The site on NTF2-related export protein 1 poses a problem of mixed chemistry. Charged helical residues lie near aromatic side chains, strands and polar loops, and a binder must cover nonpolar surface without burying polar groups unpaired. The binder here is a nanobody, numbered sequentially along its chain. All structures and binding effects are computed, and none has been measured.

Target sequence: ASVDFKTYVGQACRAAEEFVNVYYSTMDKRRRLLSRLYMGTATLVWNGNAVSGQESLSEFFEMLPSSEFQINVVDCQPVHDEATPSQTTVLVVICGTVKFEGNKQRDFNQNFILTAQASPSNTVWKIASDCFRFQDWAC

Starting nanobody: QGQLVESGGGLVQPGGSLRLSCADAGDTFRENAIAWYRQAPGKERELVARIKSDGDTKYADFVKGRFTISRDNAKSTLYLQMNSLKPEDTAMYYCARLELNREGLISTKYWGQGTRVTVSA

A model of the two together, with the target as the first chain:
């Protein structure tokens, strides 16, 4: 007998919602620290454009204008054990709006694959994969 | 017009100082990050420094504390104070607005004519 799926999803979602709050607060208010939320080998696909590695991610994010994110929906679930058999991972799906300084507000969707990493003092969640896309029409 | 006009370049001895200015007539100056780039003959343009609308700055590694970027939003003007100049700093210096394109990537569409900095004995 194992923890039933609904309970497992509930626990994952609580952790994911906390991570999302920290992520977007960091993105908006402490941009220089954002890359610390990513694994060293993490990858990002930003509107179809690939960025790989923590150093490149830091450079990419620091060049973006200041932002104001509003999160409307967060869905999450643990990734099935057969897909990531050696590592605890969580899929997080986020929808909301963002206003980058100098630009009109836009709808976006973002997806994270989060991994739990052990540290001497606690369990730390890091982003392994990130896909970001503006959801409004490109016109 | 959204044209950028650089000034303040010139000939200076090693160890000397120059202050570059960039006037931006665009009405979105205060809303955008603005940057200084440079281009030596036969080389690609490279970032020197950029400053965001909130005053946040980033410098290229070769600057090593010698240059200071600043902006005056009331005058729509970007500055680069260049101290301890070296012969390696000889280049055309350009300012550019750092704007997001439709794909959410930084684009440097608008460049000025540049101002020449020559550092020689």
């Amino acid at each position: 007998a194992s923890v039933d799926f609904k309970t497992y999803v509930g626990q994952a979602c609580r952790a994911a919602e906390e991570f999302v709050n920290v992520y977007y607060s960091t993105m908006d208010k402490r941009r220089r620290l954002l890359s610390r939320l990513y694994m060293g080998t993490a990858t990002l696909v930003w509107n179809g454009n690939a960025v790989s590695g923590q150093e490149s991610l830091s450079e990419f994010f620091e060049m973006l204008p200041s932002s104001e994110f509003q999160i409307n929906v967060v869905d999450c679930q643990p990734v099935h054990d057969e897909a990531t058999p050696s590592q605890t991972t969580v899929l997080v799906v986020i929808c909301g709006t963002v206003k980058f300084e100098g630009n009109k507000q836009r709808d976006f969707n973002q997806n994270f694959i989060l991994t739990a990493q052990a540290s001497p003092s606690n369990t730390v969640w890091k982003i392994a994969s990130d896909c970001f896309r503006f959801q409004d029409w490109a016109c | 017009q959204g044209q950028l006009v650089e000034s303040g370049g010139g000939l200076v001895q090693p160890g000397g100082s120059l202050r570059l200015s960039c006037a931006d007539a665009g009405d979105t100056f205060r809303e955008n990050a603005i940057a200084w780039y440079r281009q030596a003959p036969g080389k690609e343009r490279e970032l020197v420094a950029r400053i965001k609308s909130d005053g946040d700055t980033k410098y290229a590694d070769f600057v090593k504390g010698r240059f200071t970027i600043s902006r005056d939003n009331a005058k729509s003007t970007l500055y680069l104070q260049m101290n301890s100049l070296k012969p390696e700093d000889t280049a055309m210096y350009y300012c550019a607005r750092l704007e997001l394109n439709r794909e959410g990537l930084i684009s440097t569409k608008y460049w000025g004519q540049g101002t020449r900095v020559t550092v020689s004995a």

Each mutant is compared with the parent sequence, the best design up to that point.

## Mutant 1: position 107

When isoleucine is introduced in place of Ser107 in the binder's CDR3, the predicted complex is far tighter. The starting design cannot be placed reliably, whereas Ile107 rests against target Phe60 and Met63, probably supplying nonpolar surface that serine lacks. This mutant becomes the parent sequence.

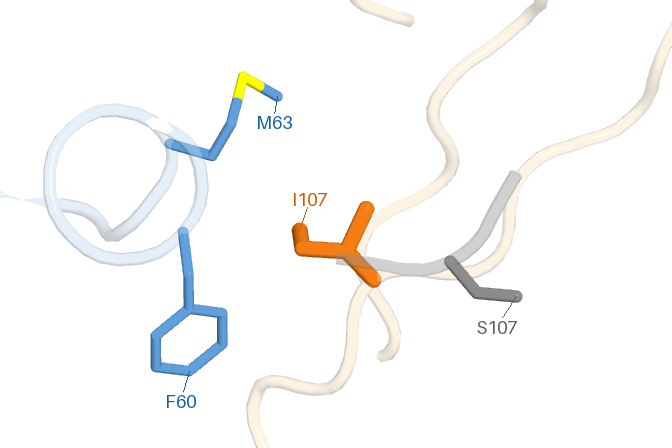
Isoleucine (orange) in place of Ser107 (gray), with target Phe60 and Met63 (blue) and the old binder superimposed on the new pose. Throughout, dashed lines are the polar contacts of just the one model drawn; the description keeps to bonds found in a majority of the models.

## Mutant 2: position 106

Should serine stand in place of Ile106, predicted recognition continues essentially unaltered. Isoleucine lies against target Asn49, while serine only grazes Asn49 and Phe60, suggesting that this packing contributes little. The parent sequence is kept.

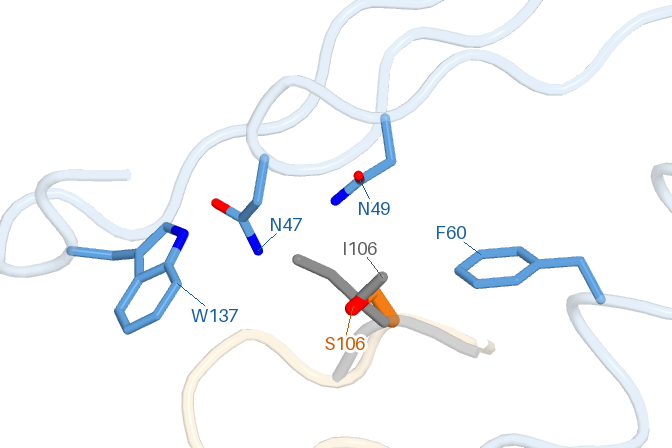
Serine in place of Ile106, with target Asn47, Asn49, Phe60 and Trp137.

## Mutant 3: position 103

For leucine in place of Glu103, the computed verdict is worsened binding. The backbone hydrogen bond to target Arg106 survives, but contact with target Trp137 disappears, as do neighbouring backbone bonds to target Asn103 and Trp46. A nonpolar residue may unsettle the loop, and glutamate stays.

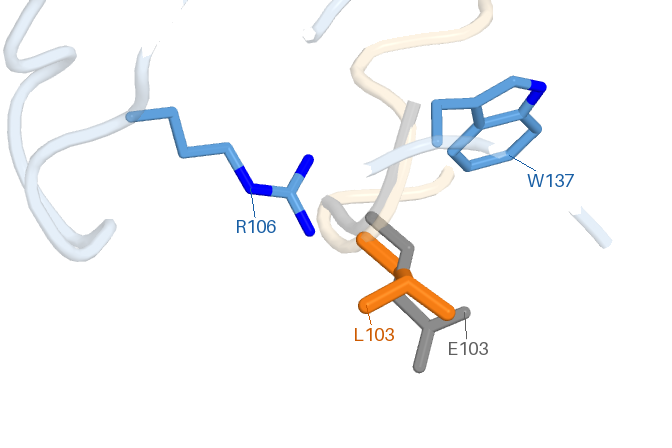
Leucine in place of Glu103, with target Arg106 and Trp137.

## Mutant 4: position 103

When phenylalanine is introduced in place of Glu103, the modelled complex is far weaker. No reliable pose remains to compare with glutamate's contacts, but two hydrophobic replacements have now fared poorly, suggesting a preference for polarity or charge. The mutation is dropped.

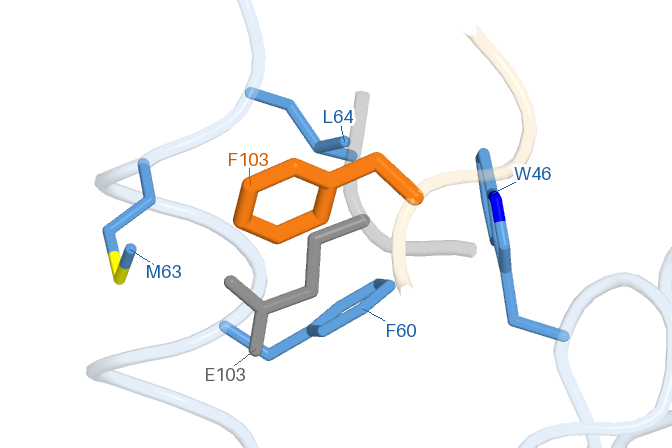
Phenylalanine in place of Glu103, with target Trp46, Phe60, Met63 and Leu64 and the old binder superimposed on the new pose.

## Mutant 5: position 102

Should lysine stand in place of Arg102, recognition is expected to improve. Arginine hydrogen-bonds to target Asn103 and the backbone of Glu101, whereas lysine merely brushes target Asn103 and Arg106. These contacts do not explain the gain, but lysine enters the parent sequence.

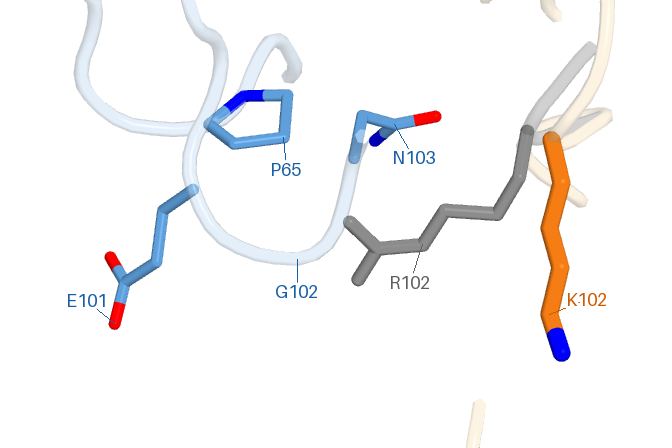
Lysine in place of Arg102, with target Pro65, Glu101, Gly102 and Asn103.

## Mutant 6: positions 56 and 105

With threonine in place of Asp56 and methionine in place of Leu105, predicted binding holds steady. Methionine keeps leucine's contacts with target Phe100 and Phe134 and adds packing against Trp46, Pro65 and Asn103. In CDR2, threonine forfeits the salt bridge to target Arg32. The effects may cancel or both be small, and neither mutation is kept.

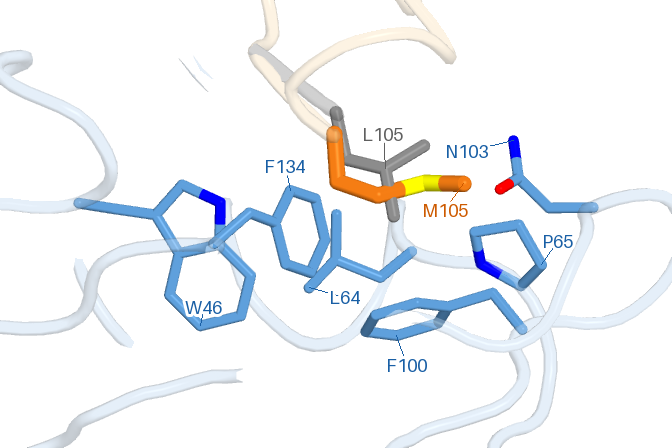
Methionine in place of Leu105, with target Trp46, Pro65, Phe100 and Phe134.

## Mutant 7: positions 102 and 104

When arginine is introduced in place of Lys102 and threonine in place of Gly104, the predicted complex is tighter. Arginine only skims target Gly102 and Asn103, and threonine retains glycine's backbone bonds to target Trp46 and Asn47. Thr104 alone distinguishes this design from the lower-ranked first mutant, so it appears beneficial, perhaps by stiffening the loop. Both mutations pass into the parent sequence.

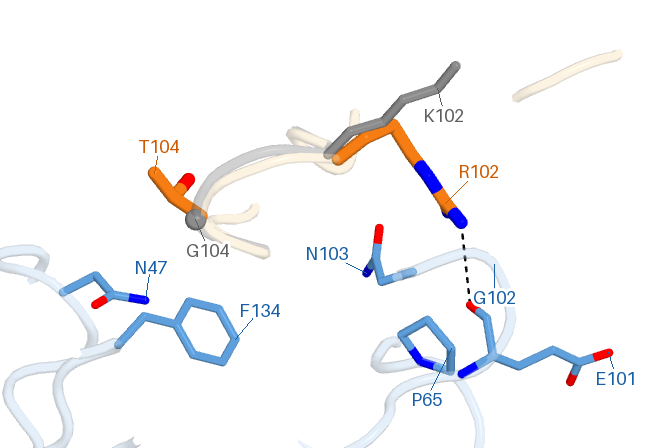
Arginine in place of Lys102 and threonine in place of Gly104, with target Asn47, Gly102, Asn103 and Phe134.

## Mutant 8: positions 102 and 105

Should tyrosine stand in place of Arg102 and glutamate in place of Leu105, predicted recognition deteriorates sharply. No dependable pose emerges, and the pair is discarded. Leucine sits among target Trp46, Pro65, Phe100 and Phe134, where burying a carboxylate is probably costly, although tyrosine may share responsibility.

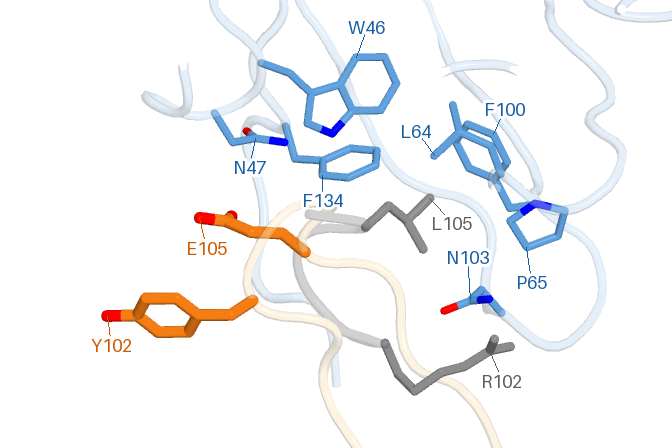
Tyrosine in place of Arg102 and glutamate in place of Leu105, with target Trp46, Phe100, Asn103 and Phe134.

## Mutant 9: positions 106 and 109

For methionine in place of Ile106 and asparagine in place of Lys109, the computed verdict is much worse binding. In the parent sequence, which is kept, isoleucine touches target Asn47 and Asn49, and lysine forms a salt bridge with target Glu59. Losing that charge is a plausible cause, but the mutant's pose is uncertain and neither mutation is isolated.

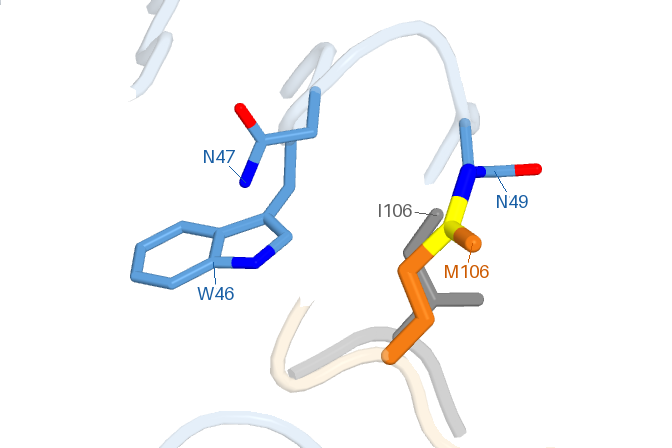
Methionine in place of Ile106, with target Trp46, Asn47 and Asn49.

## Mutant 10: position 105

When methionine alone is introduced in place of Leu105, the modelled complex is about as tight as before. It meets the same nonpolar cluster, adding contact with target Asn103 and a backbone bond to target Trp46. Leucine apparently fills the space adequately, and it stays.

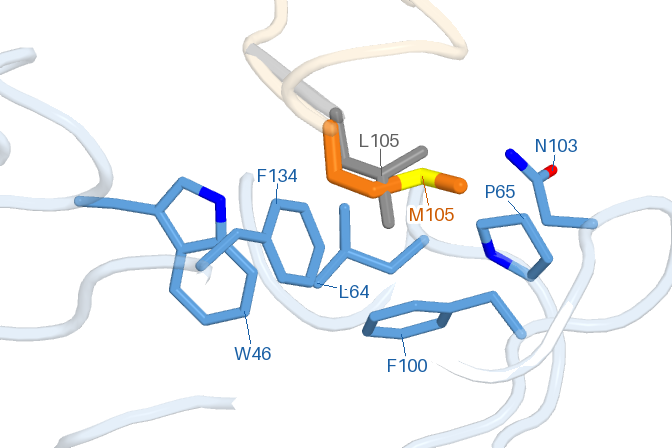
Methionine in place of Leu105, with target Trp46, Phe100, Asn103 and Phe134.

## Mutant 11: positions 58 and 105

Should tyrosine stand in place of Lys58 and methionine in place of Leu105, recognition is expected to continue much as before. Methionine repeats its contacts, while tyrosine in CDR2 loses the salt bridge to target Glu62 and finds no lasting partner. Since methionine alone is neutral, that bridge seems dispensable. The parent sequence stands.

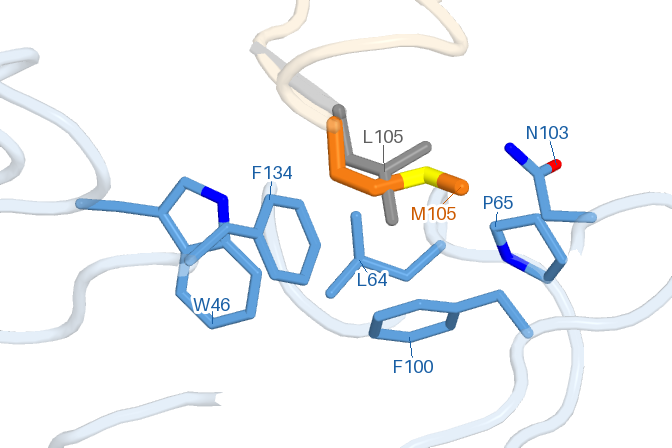
Methionine in place of Leu105, with target Trp46, Leu64, Pro65 and Phe100.

## Mutant 12: position 106

With valine in place of Ile106, predicted binding holds steady. The shorter side chain keeps contact with target Asn49 but gives up Asn47. As with serine, reduced bulk appears tolerable here, though isoleucine is retained.

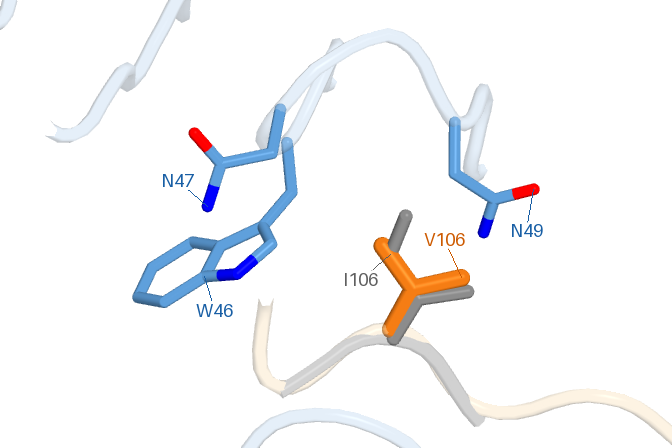
Valine in place of Ile106, with target Trp46, Asn47 and Asn49.

## Mutant 13: positions 56 and 105

When serine is introduced in place of Asp56 and methionine in place of Leu105, predicted affinity is essentially no different. Methionine again reaches further than leucine, and serine loses the salt bridge to target Arg32. Given methionine's neutrality alone, this bridge also seems to matter little. Neither mutation is carried forward.

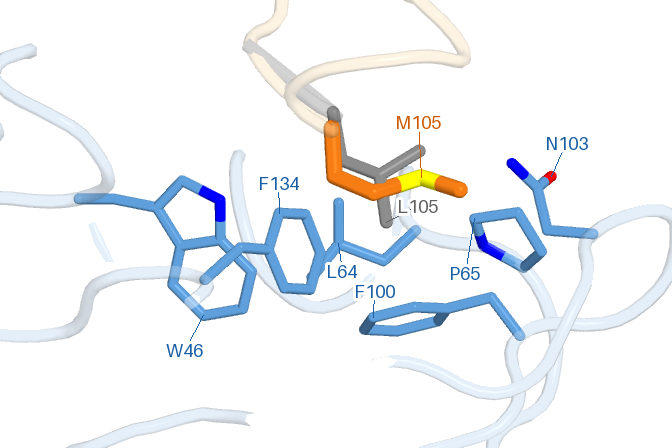
Methionine in place of Leu105, with target Trp46, Pro65, Asn103 and Phe134.

## Mutant 14: positions 105 and 109

Should valine stand in place of Leu105 and asparagine in place of Lys109, modelled recognition deteriorates greatly. The mutant has no trustworthy placement and is set aside. Valine may be too short for the aromatic cluster, and asparagine cannot form the salt bridge to target Glu59. Both mutants lacking Lys109 fare badly, which implicates its loss without proving it responsible.

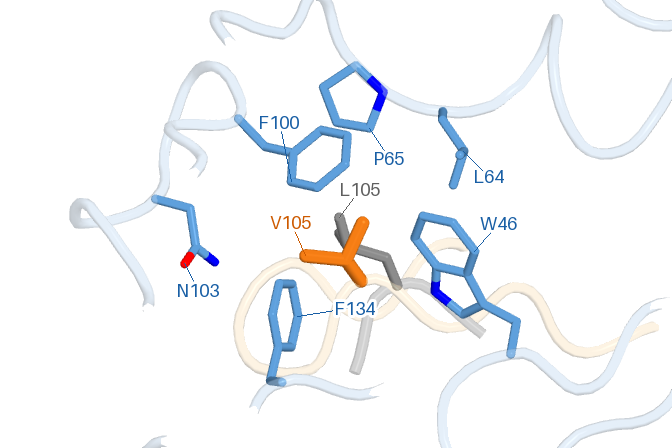
Valine in place of Leu105, with target Trp46, Pro65, Phe100 and Phe134.

## Mutant 15: positions 33 and 104

For tyrosine in place of Ala33 and valine in place of Thr104, the computed verdict is much worse binding. Alanine in CDR1 abuts target Met63, where tyrosine may not fit. Valine removes a hydroxyl beside the backbone bonds to target Trp46 and Asn47. With no reliable pose and two mutations, the cause stays open, and the parent sequence remains.

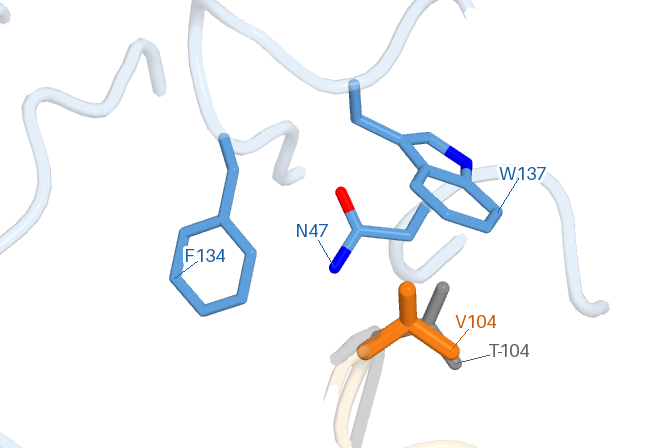
Valine in place of Thr104, with target Asn47, Phe134 and Trp137.

## Mutant 16: position 104

When tryptophan is introduced in place of Thr104, the predicted complex is weaker. It preserves the backbone bonds and adds packing against target Asn47, Phe134, Ala138 and Cys139, but binder Arg50 and Leu98 lose contact with target Met63. The large ring may shift the binder away from that helical residue. Threonine stays.

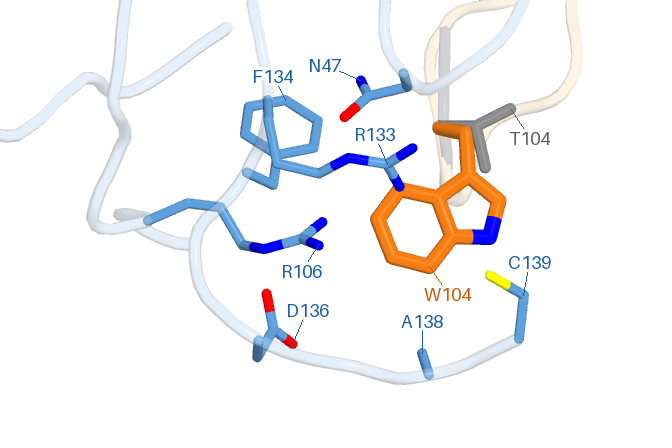
Tryptophan in place of Thr104, with target Asn47, Phe134, Ala138 and Cys139.

## What the target asks of a binder

The best design is mutant 7, with isoleucine in place of Ser107 and threonine in place of Gly104. It ranks far above the start, and its interface is predicted with moderate confidence.

Final sequence: QGQLVESGGGLVQPGGSLRLSCADAGDTFRENAIAWYRQAPGKERELVARIKSDGDTKYADFVKGRFTISRDNAKSTLYLQMNSLKPEDTAMYYCARLELNRETLIITKYWGQGTRVTVSA

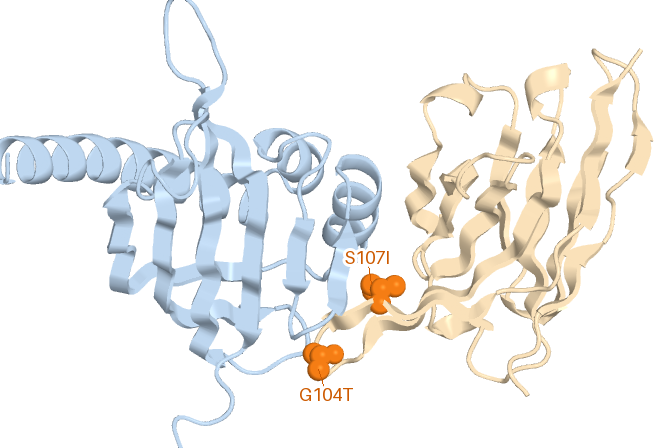
The whole final complex, with the target pale blue, the binder pale orange and side chains that differ from the start as orange spheres.

The predictions favor an interface carried by CDR3. Binder position 107 calls for a nonpolar side chain such as isoleucine against target Phe60 and Met63, and position 105 for leucine or methionine among target Trp46, Pro65, Phe100 and Phe134. Threonine is preferred at binder position 104, whose backbone bonds to target Trp46 and Asn47. Binder Glu103 is worth keeping, as probably is Lys109 opposite target Glu59. By contrast, binder position 106 accepts smaller residues, and the salt bridge from either Asp56 or Lys58 appears expendable.

The predictions disfavor hydrophobic residues at binder position 103 and great bulk at 104. On the weaker evidence of paired mutations, they also discourage a charged or shortened side chain at 105, a large one at 33, and loss of the positive charge at 109.